Designing a minibinder against sigma-70 region 2 from Mobiluncus mulieris

The helices of Mobiluncus mulieris sigma-70 region 2 present aromatic and aliphatic side chains interspersed with charged ones. A binder has to cover the nonpolar surface without stranding the charges away from water. All structures and outcomes here are model predictions, with no binding measured.

Target sequence: MTAAHDEQWFESVFSEHGKAIVKFLYRRGAYAEAEDLAAETFVVLWRKRDEVPDGAELPWLYKTAGLTLSNWFRKKKSLPLGDATESLDSVDSNDPASLVMENQGMRTVLAELSERDREIILAVAWEGLTGQALADYLGVSRNAADVALSRARKRLEEAIARNT

Starting 68-residue binder: SEDEEAAAGLSGPELSFFILDRQAQKQVPSILDDPDSPEGRAFMRRLREKIYRRIERYENGEDDDDDQ

The two are predicted to dock like this:
């Protein structure tokens, strides 16, 4: 046993996962603030290093980054989804109505989901969280995470069916 | 095709959702994906320095009242 979560452990965690945390924050709309929020996330990692379960560092970091981001959005009143800020390359791409329709259809589908279901779907789709990692991210038991994911996927399928 | 692997178990309309989200993911700076990028390494060094400055203030006891 290292003492256990010392500076070497911290450097290893940052080296291995730092980019993932920055990407997590960008995907959810923290563009200009992503660096500062990532820094805050890792400061919390250091402060609470004795509480971090071995082998669950990344989902722990994602959960912490999500809390940091949520606090920041509350102060700024921005959306927590990656659709939040002016993503500014408008897709003024000619004629293919099918491209516009695909984007609008999926926006409608996502709007029908609860915020929690959207969070679960995106954590799986963007961060690849499954099984115990998803459970750690959500802060629930493995069984509860499995149930929550199953229900979120079912509601997504129902929402898609309603909009086709 | 890459999108199909990431979208395993999704129907055809759900693939449109993945494509939209993949387009949103393109807002992530690509320099963070390339392990050999000098720009990516410089970004991560600057982030590390920021983190350590904040940790140093914490270690000096100014913000140490929370873990009670």
């Amino acid at each position: 046993m290292t003492a256990a979560h010392d500076e070497q452990w911290f450097e290893s965690v940052f080296s291995e996962h730092g980019k993932a945390i920055v990407k997590f924050l960008y995907r959810r709309g923290a563009y200009a603030e992503a660096e500062d929020l990532a820094a805050e996330t890792f400061v919390v990692l250091w402060r609470k290093r004795d509480e971090v379960p071995d082998g669950a560092e990344l989902p722990w970091l994602y959960k912490t980054a999500g809390l940091t981001l949520s606090n920041w959005f509350r102060k700024k009143k921005s959306l927590p989804l990656g659709d939040a800020t002016e993503s500014l390359d408008s897709v003024d791409s000619n004629d293919p109505a099918s491209l516009v329709m695909e984007n609008q259809g999926m926006r409608t589908v996502l709007a029908e989901l609860s915020e929690r279901d959207r969070e679960i779907i995106l954590a799986v789709a963007w961060e690849g969280l499954t099984g115990q990692a998803l459970a750690d991210y959500l802060g629930v038991s493995r069984n509860a995470a499995d149930v929550a994911l199953s229900r979120a996927r079912k509601r997504l399928e129902e929402a898609i069916a309603r909009n086709t | 095709s890459e999108d199909e692997e990431a979208a395993a178990g999704l129907s055809g309309p759900e693939l449109s959702f993945f494509i939209l989200d993949r387009q949103a993911q393109k807002q992530v700076p690509s320099i963070l994906d390339d392990p050999d990028s000098p720009e990516g390494r410089a970004f991560m060094r600057r982030l590390r320095e920021k983190i350590y400055r904040r940790i140093e203030r914490y270690e000096n006891g100014e913000d140490d009242d929370d873990d009670q």

Initially, the binder's third helix lies along the target's F10, F14, A39 and W46, with salt bridges at the edges. The preceding loop covers target V22, K23 and Y26, and the second helix reaches target M106 and I121.

Trial 1 makes D21E in the second helix, where aspartate grazes target W126, and L32I in the loop, where leucine rests on target V22, K23 and Y26. Predicted stability is essentially unchanged, so the start remains the running best. E21 stays peripheral, while I32 keeps the leucine's partners and adds a backbone hydrogen bond to target K19.

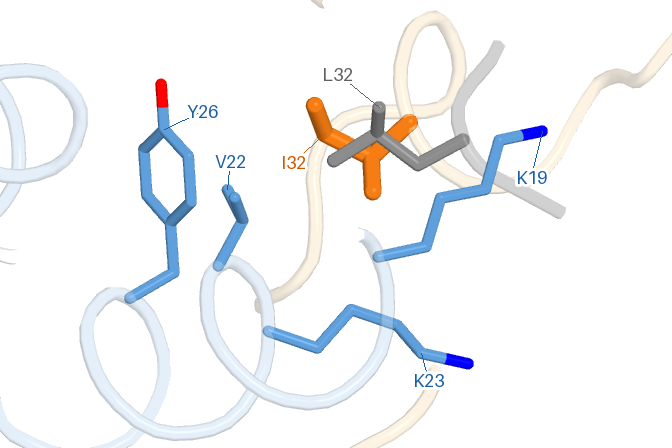
L32I beside target K19, V22, K23 and Y26, with the old side chain gray, the new one orange and target residues blue. Dashes in these pictures mark polar contacts in a single prediction; only those that persist from model to model count as bonds in the text.

Trial 2 brings R54L and E59L to the third helix. The arginine forms a salt bridge and hydrogen bond with target D36 and lies against V43; the glutamate hydrogen-bonds to target W46. The pair is predicted to destabilize the complex. L54 retains only V43 and L59 merely brushes W46, so lost polar bonds are the likely cost.

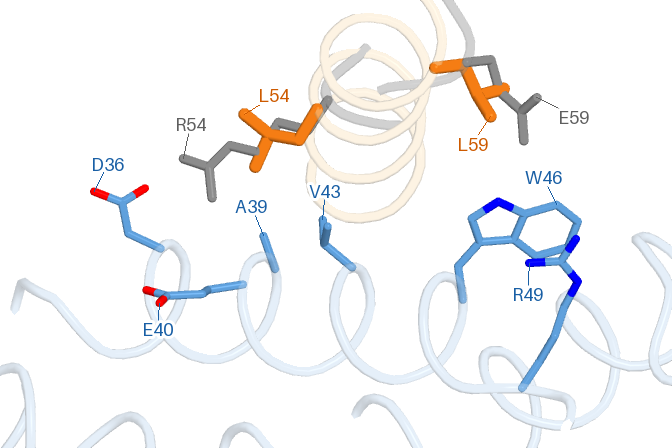
R54L and E59L near target D36, V43 and W46.

Trial 3 combines F17A, D21R and Q27L in the second helix. F17 sits on target I121, D21 grazes target W126, and Q27 skims target Y26 and Y31. The complex is predicted to be about as stable as before. A17 loses contact, R21 stays marginal and L27 settles against target R27, so a loss and a gain may cancel.

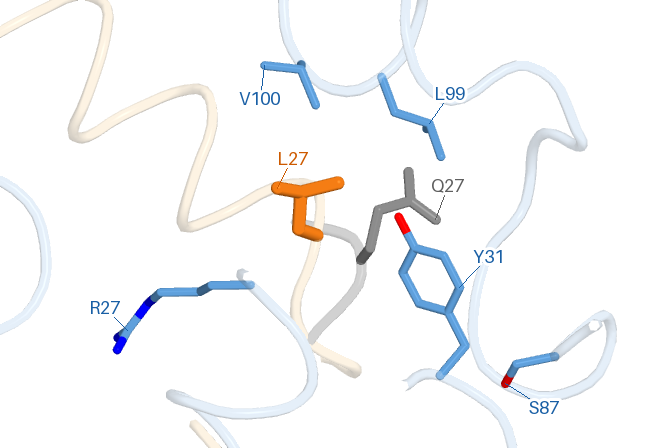
Q27L near target R27 and Y31.

Trial 4 pairs D21E with Q25E, replacing residues that lightly touch target W126 and R27, respectively. The prediction shows no appreciable change in stability. Neither glutamate finds a firm partner, which probably explains the indifference.

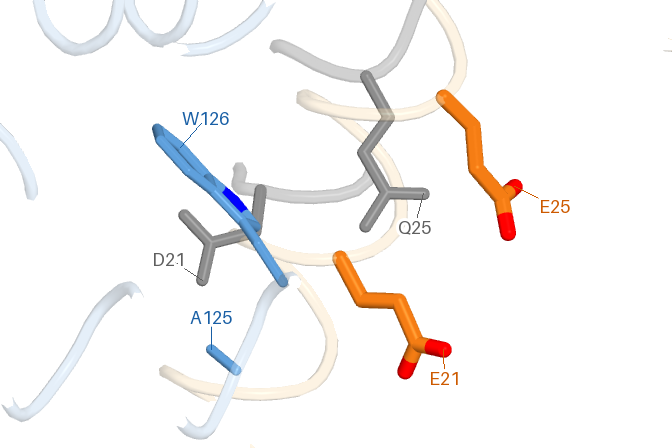
D21E and Q25E with target A125 and W126, the old binder overlaid on the new pose.

Trial 5 makes Q25E again, at the fringe near target R27, with F43Y, whose third-helix phenylalanine lies on target V22 and E35. Together they are predicted to stabilize the complex, and both enter the running best. E25 meets target Y31 and Y43 keeps the ring's partners, while the binder shifts, releasing target I121 and M106. Tyrosine may suit a partly charged surface, but neither change is tested alone.

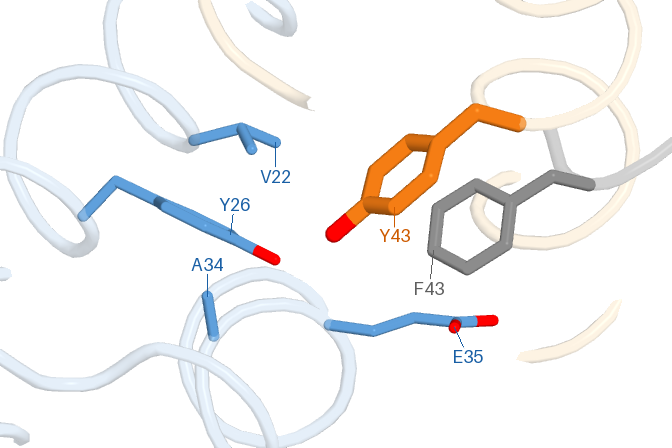
F43Y beside target V22, Y26, A34 and E35.

Trial 6 introduces S11D, L20Y and I55S. Binder S11, in a loop, and L20 have no stable contacts in this pose, whereas third-helix I55 covers target F10 and W46. A large destabilization is predicted. D11 stays unengaged and Y20 reaches target N103, M106, L110 and W126, but the binder moves and S55 abandons both rings. Uncovering that aromatic surface plausibly outweighs the tyrosine's gains.

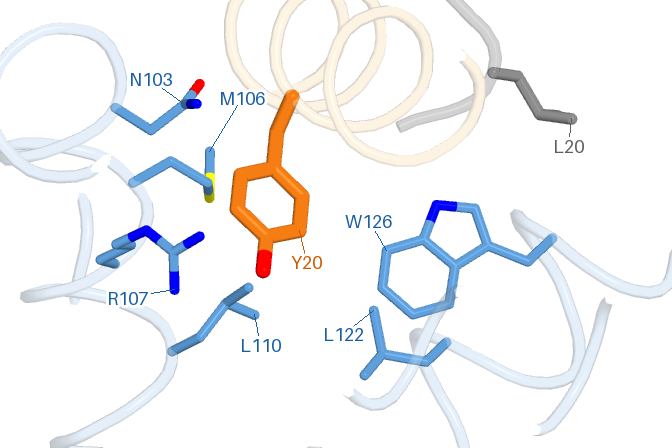
L20Y among target N103, M106, L110 and W126, the old binder overlaid on the new pose.

Trial 7 tries F18Y, R22Q and I55V. In the second helix, F18 leans on target R107 and R22 is free; I55 covers target F10 and W46. These changes are predicted to destabilize the complex. The pose shifts, Y18 loses R107 and Q22 stays free. V55 still touches both rings, though its smaller side chain may cover them less fully.

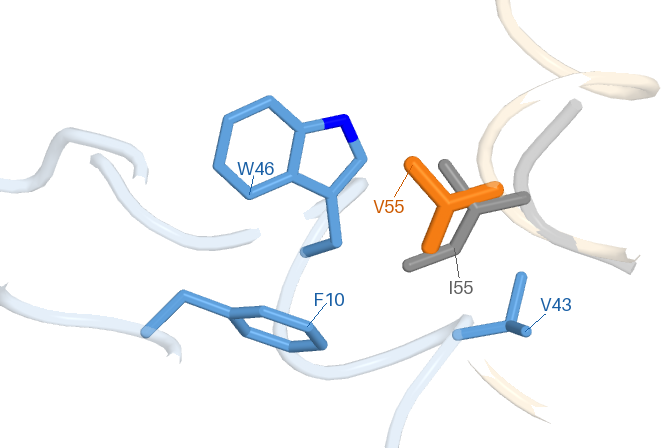
I55V beside target F10, V43 and W46.

Trial 8 makes P13L and Q27L at second-helix positions without lasting contacts, and D33S, replacing a loop aspartate salt-bridged to target K23. The set is predicted to stabilize the complex, and all three changes join the running best. L13 lies on target R153 and L156, L27 on target R27 and W126, and S33 only grazes K23. In the shifted pose, binder F17 covers target I121, V124 and A125. Broader nonpolar burial probably repays the lost salt bridge.

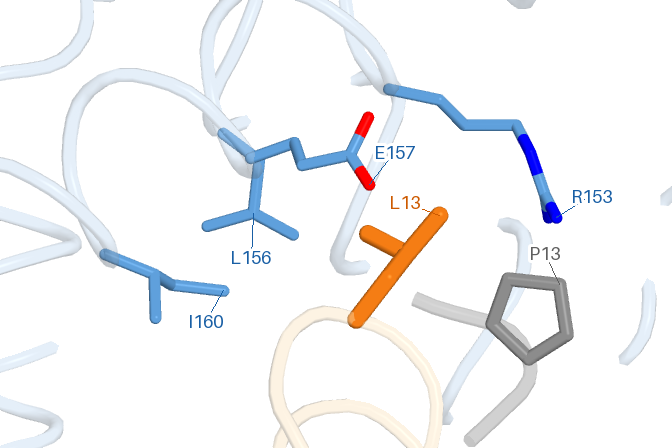
P13L near target R153, L156, E157 and I160, the old binder overlaid on the new pose.

Trial 9 combines F17E, L32I and L47V. F17 covers target I121, V124 and A125, L32 rests on target V22 and Y26, and third-helix L47 sits among target F14, E35, A38 and A39. Predicted stability falls. I32 and V47 keep their partners, but E17 disengages. A carboxylate is a poor match for that nonpolar patch, although the shorter valine may also contribute.

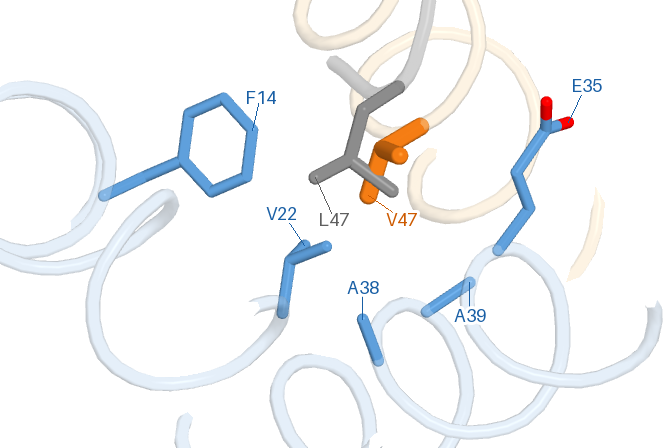
L47V among target F14, E35, A38 and A39.

Trial 10 makes L13N, L27K and Q68N. L13 contacts target R153 and L156, L27 contacts target R27 and W126, and terminal Q68 brushes target K75. The result is a predicted destabilization. N13 scarcely reaches its neighbors, N68 loses contact, and K27 keeps R27 but trades W126 for target S87, hydrogen-bonding to its backbone. Polar groups seem unable to replace the leucines' packing.

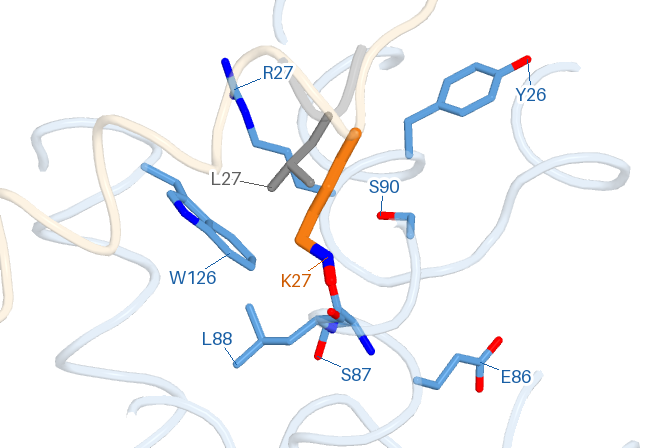
L27K near target R27, S87 and W126.

Trial 11 introduces S16M, L47A and E59Y. Second-helix S16 touches target M106, L47 occupies the site around target F14 and A39, and E59 bonds to target W46. The model predicts a less stable complex. M16 extends to target V109, L156 and I160, and Y59 both bonds to and lies against W46, but A47 hardly reaches even F14. The space left by the leucine is the likeliest cost.

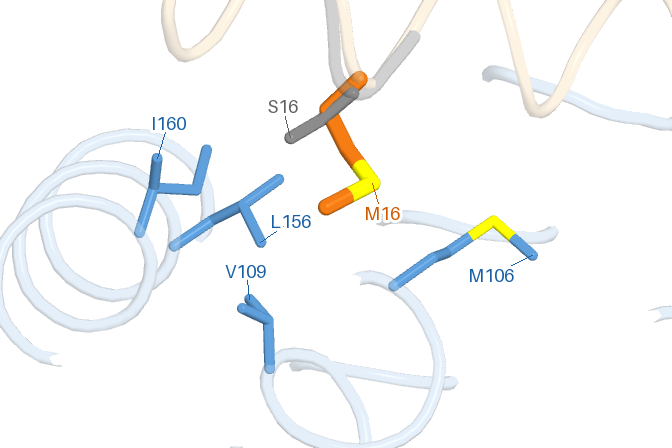
S16M among target M106, V109, L156 and I160.

Trial 12 pairs S16Q with L47I, again altering the residues against target M106 and F14. This too is predicted to destabilize the complex. Q16 adds target I160 and I47 keeps all the leucine's partners, so these contacts offer no clear explanation. Side-chain shape may matter, as may the loss of binder E25's salt bridge to target K23.

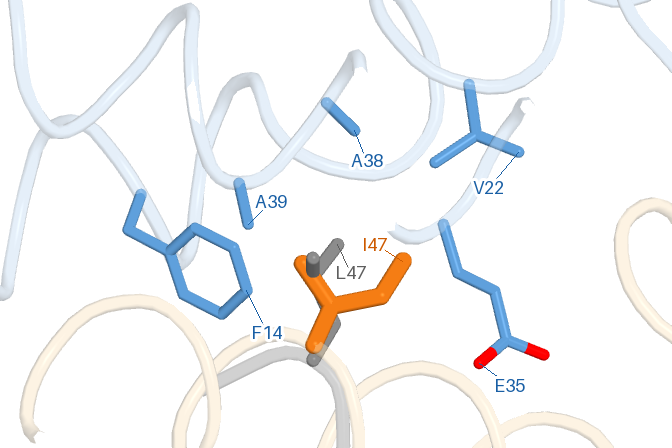
L47I among target F14, E35, A38 and A39.

Trial 13 makes E25K, Y43P and Y52R. E25 now pairs with target K23 and R27, and Y43 lies on target V22 and E35, bonding to the latter's backbone. Third-helix Y52 touches target F10 and bonds to E11. Predicted stability drops sharply. K25 and R52 lose their contacts, and P43 only skims E35. Charge reversal, lost aromatic packing and proline's disruption of a helix could each contribute.

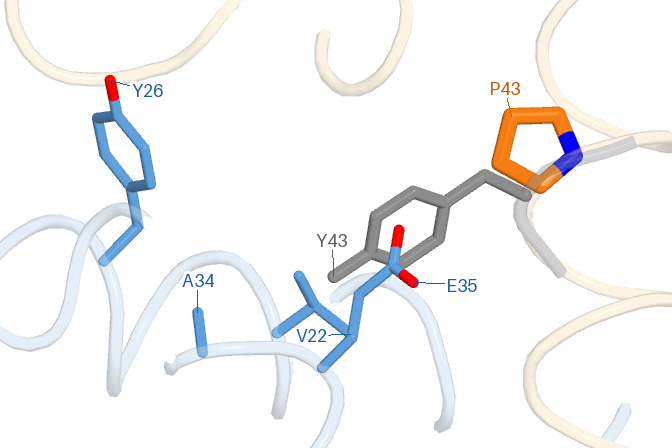
Y43P near target V22, Y26, A34 and E35.

Trial 14 tries D21E, L27A and E59D. D21 grazes target A125, L27 rests on target R27 and W126, and E59 bonds to target W46. The combination is predicted to destabilize the complex. E21 remains peripheral and D59 keeps the bond, while A27 leaves W126 and binder E25 loses its salt bridges. Trimming the leucine is the most plausible cause.

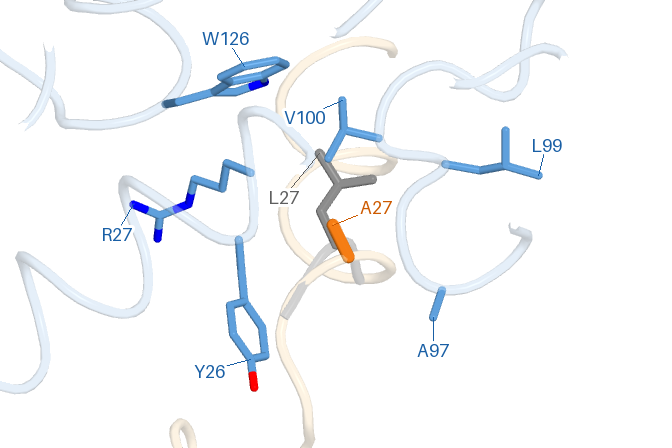
L27A near target Y26, R27 and W126.

Trial 15 pairs A24G with I51T. Second-helix A24 touches target W126 and makes a backbone hydrogen bond to R27; third-helix I51 sits among target F10, F14, A39 and F42. Stability is predicted to hold roughly level, and the running best stands. G24 keeps the bond but not W126, and T51 loses only F14. New packing elsewhere, including binder F17 on target L156, may compensate.

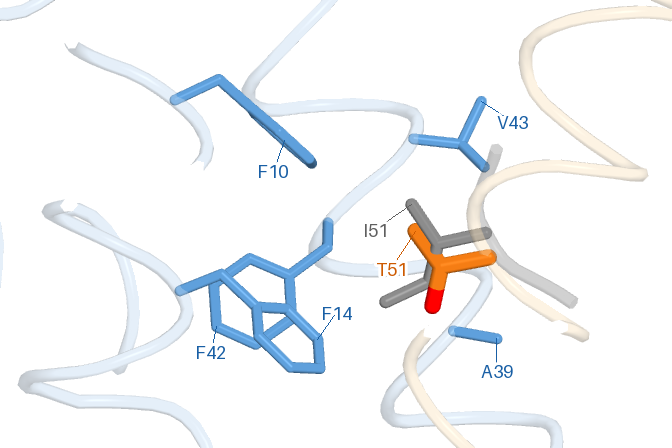
I51T among target F10, F14, A39 and F42.

Trial 16 makes P29S and K50Q. The loop proline rests on target Y26, and the third-helix lysine lies against target A39 while forming salt bridges with E35 and D36. The changes are predicted to destabilize the complex greatly. S29 loses contact, and Q50 reaches both acids through hydrogen bonds alone. Lost charge pairing and a floppier loop are both plausible causes.

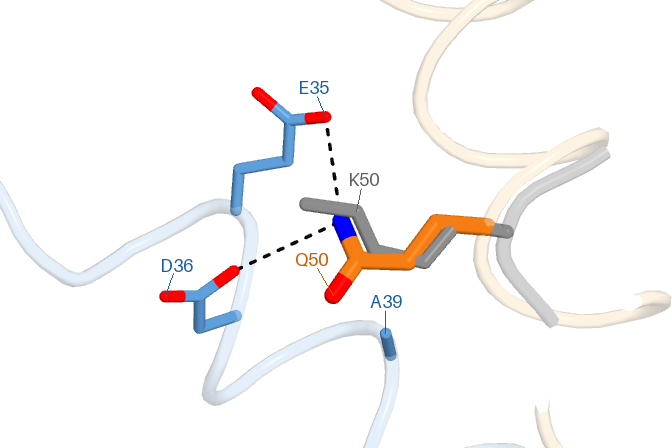
K50Q beside target E35, D36 and A39.

The overall best is the trial 8 design, carrying P13L, Q25E, Q27L, D33S and F43Y. Its interface is confidently modelled, and its complex is predicted to be far more stable than the starting one.

Final binder: SEDEEAAAGLSGLELSFFILDRQAEKLVPSILSDPDSPEGRAYMRRLREKIYRRIERYENGEDDDDDQ

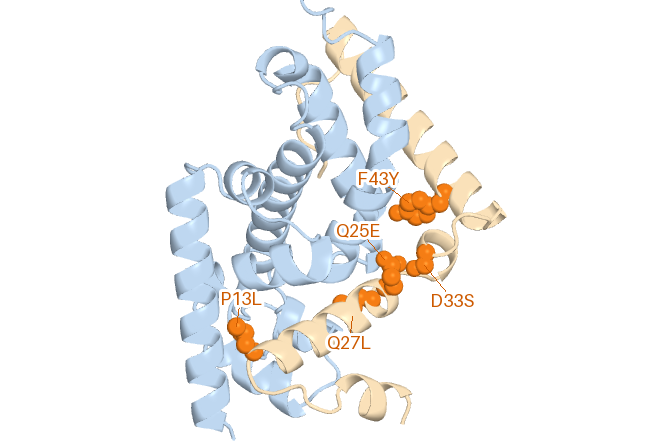
The final complex, with the target pale blue, the binder pale orange and side chains that differ from the start as orange spheres.

The predictions favor a third helix that covers the target's nonpolar surface, with leucine at 47 against target F14, isoleucine at 55 against target F10 and W46, and tyrosines at 43 and 52. Binder position 51 shares this surface but appears to tolerate threonine. Along the edge, they favor binder K50 and R54 facing target E35 and D36, and binder E59 bonding to target W46.

In the second helix, the favored side chains are leucine at 13 for target L156, phenylalanine at 17 for target I121, V124 and A125, leucine at 27 for target W126, and glutamate at 25 for target K23 and R27. In the loop, binder P29 and L32 cover target Y26, while second-helix position 21 appears permissive.

The predictions argue against shrinking or reshaping binder L47 and I55, putting polar groups at 13, 17 or 27, neutralizing K50 or R54, and placing proline at 43. Because every trial combines changes, these preferences for single positions remain inferences.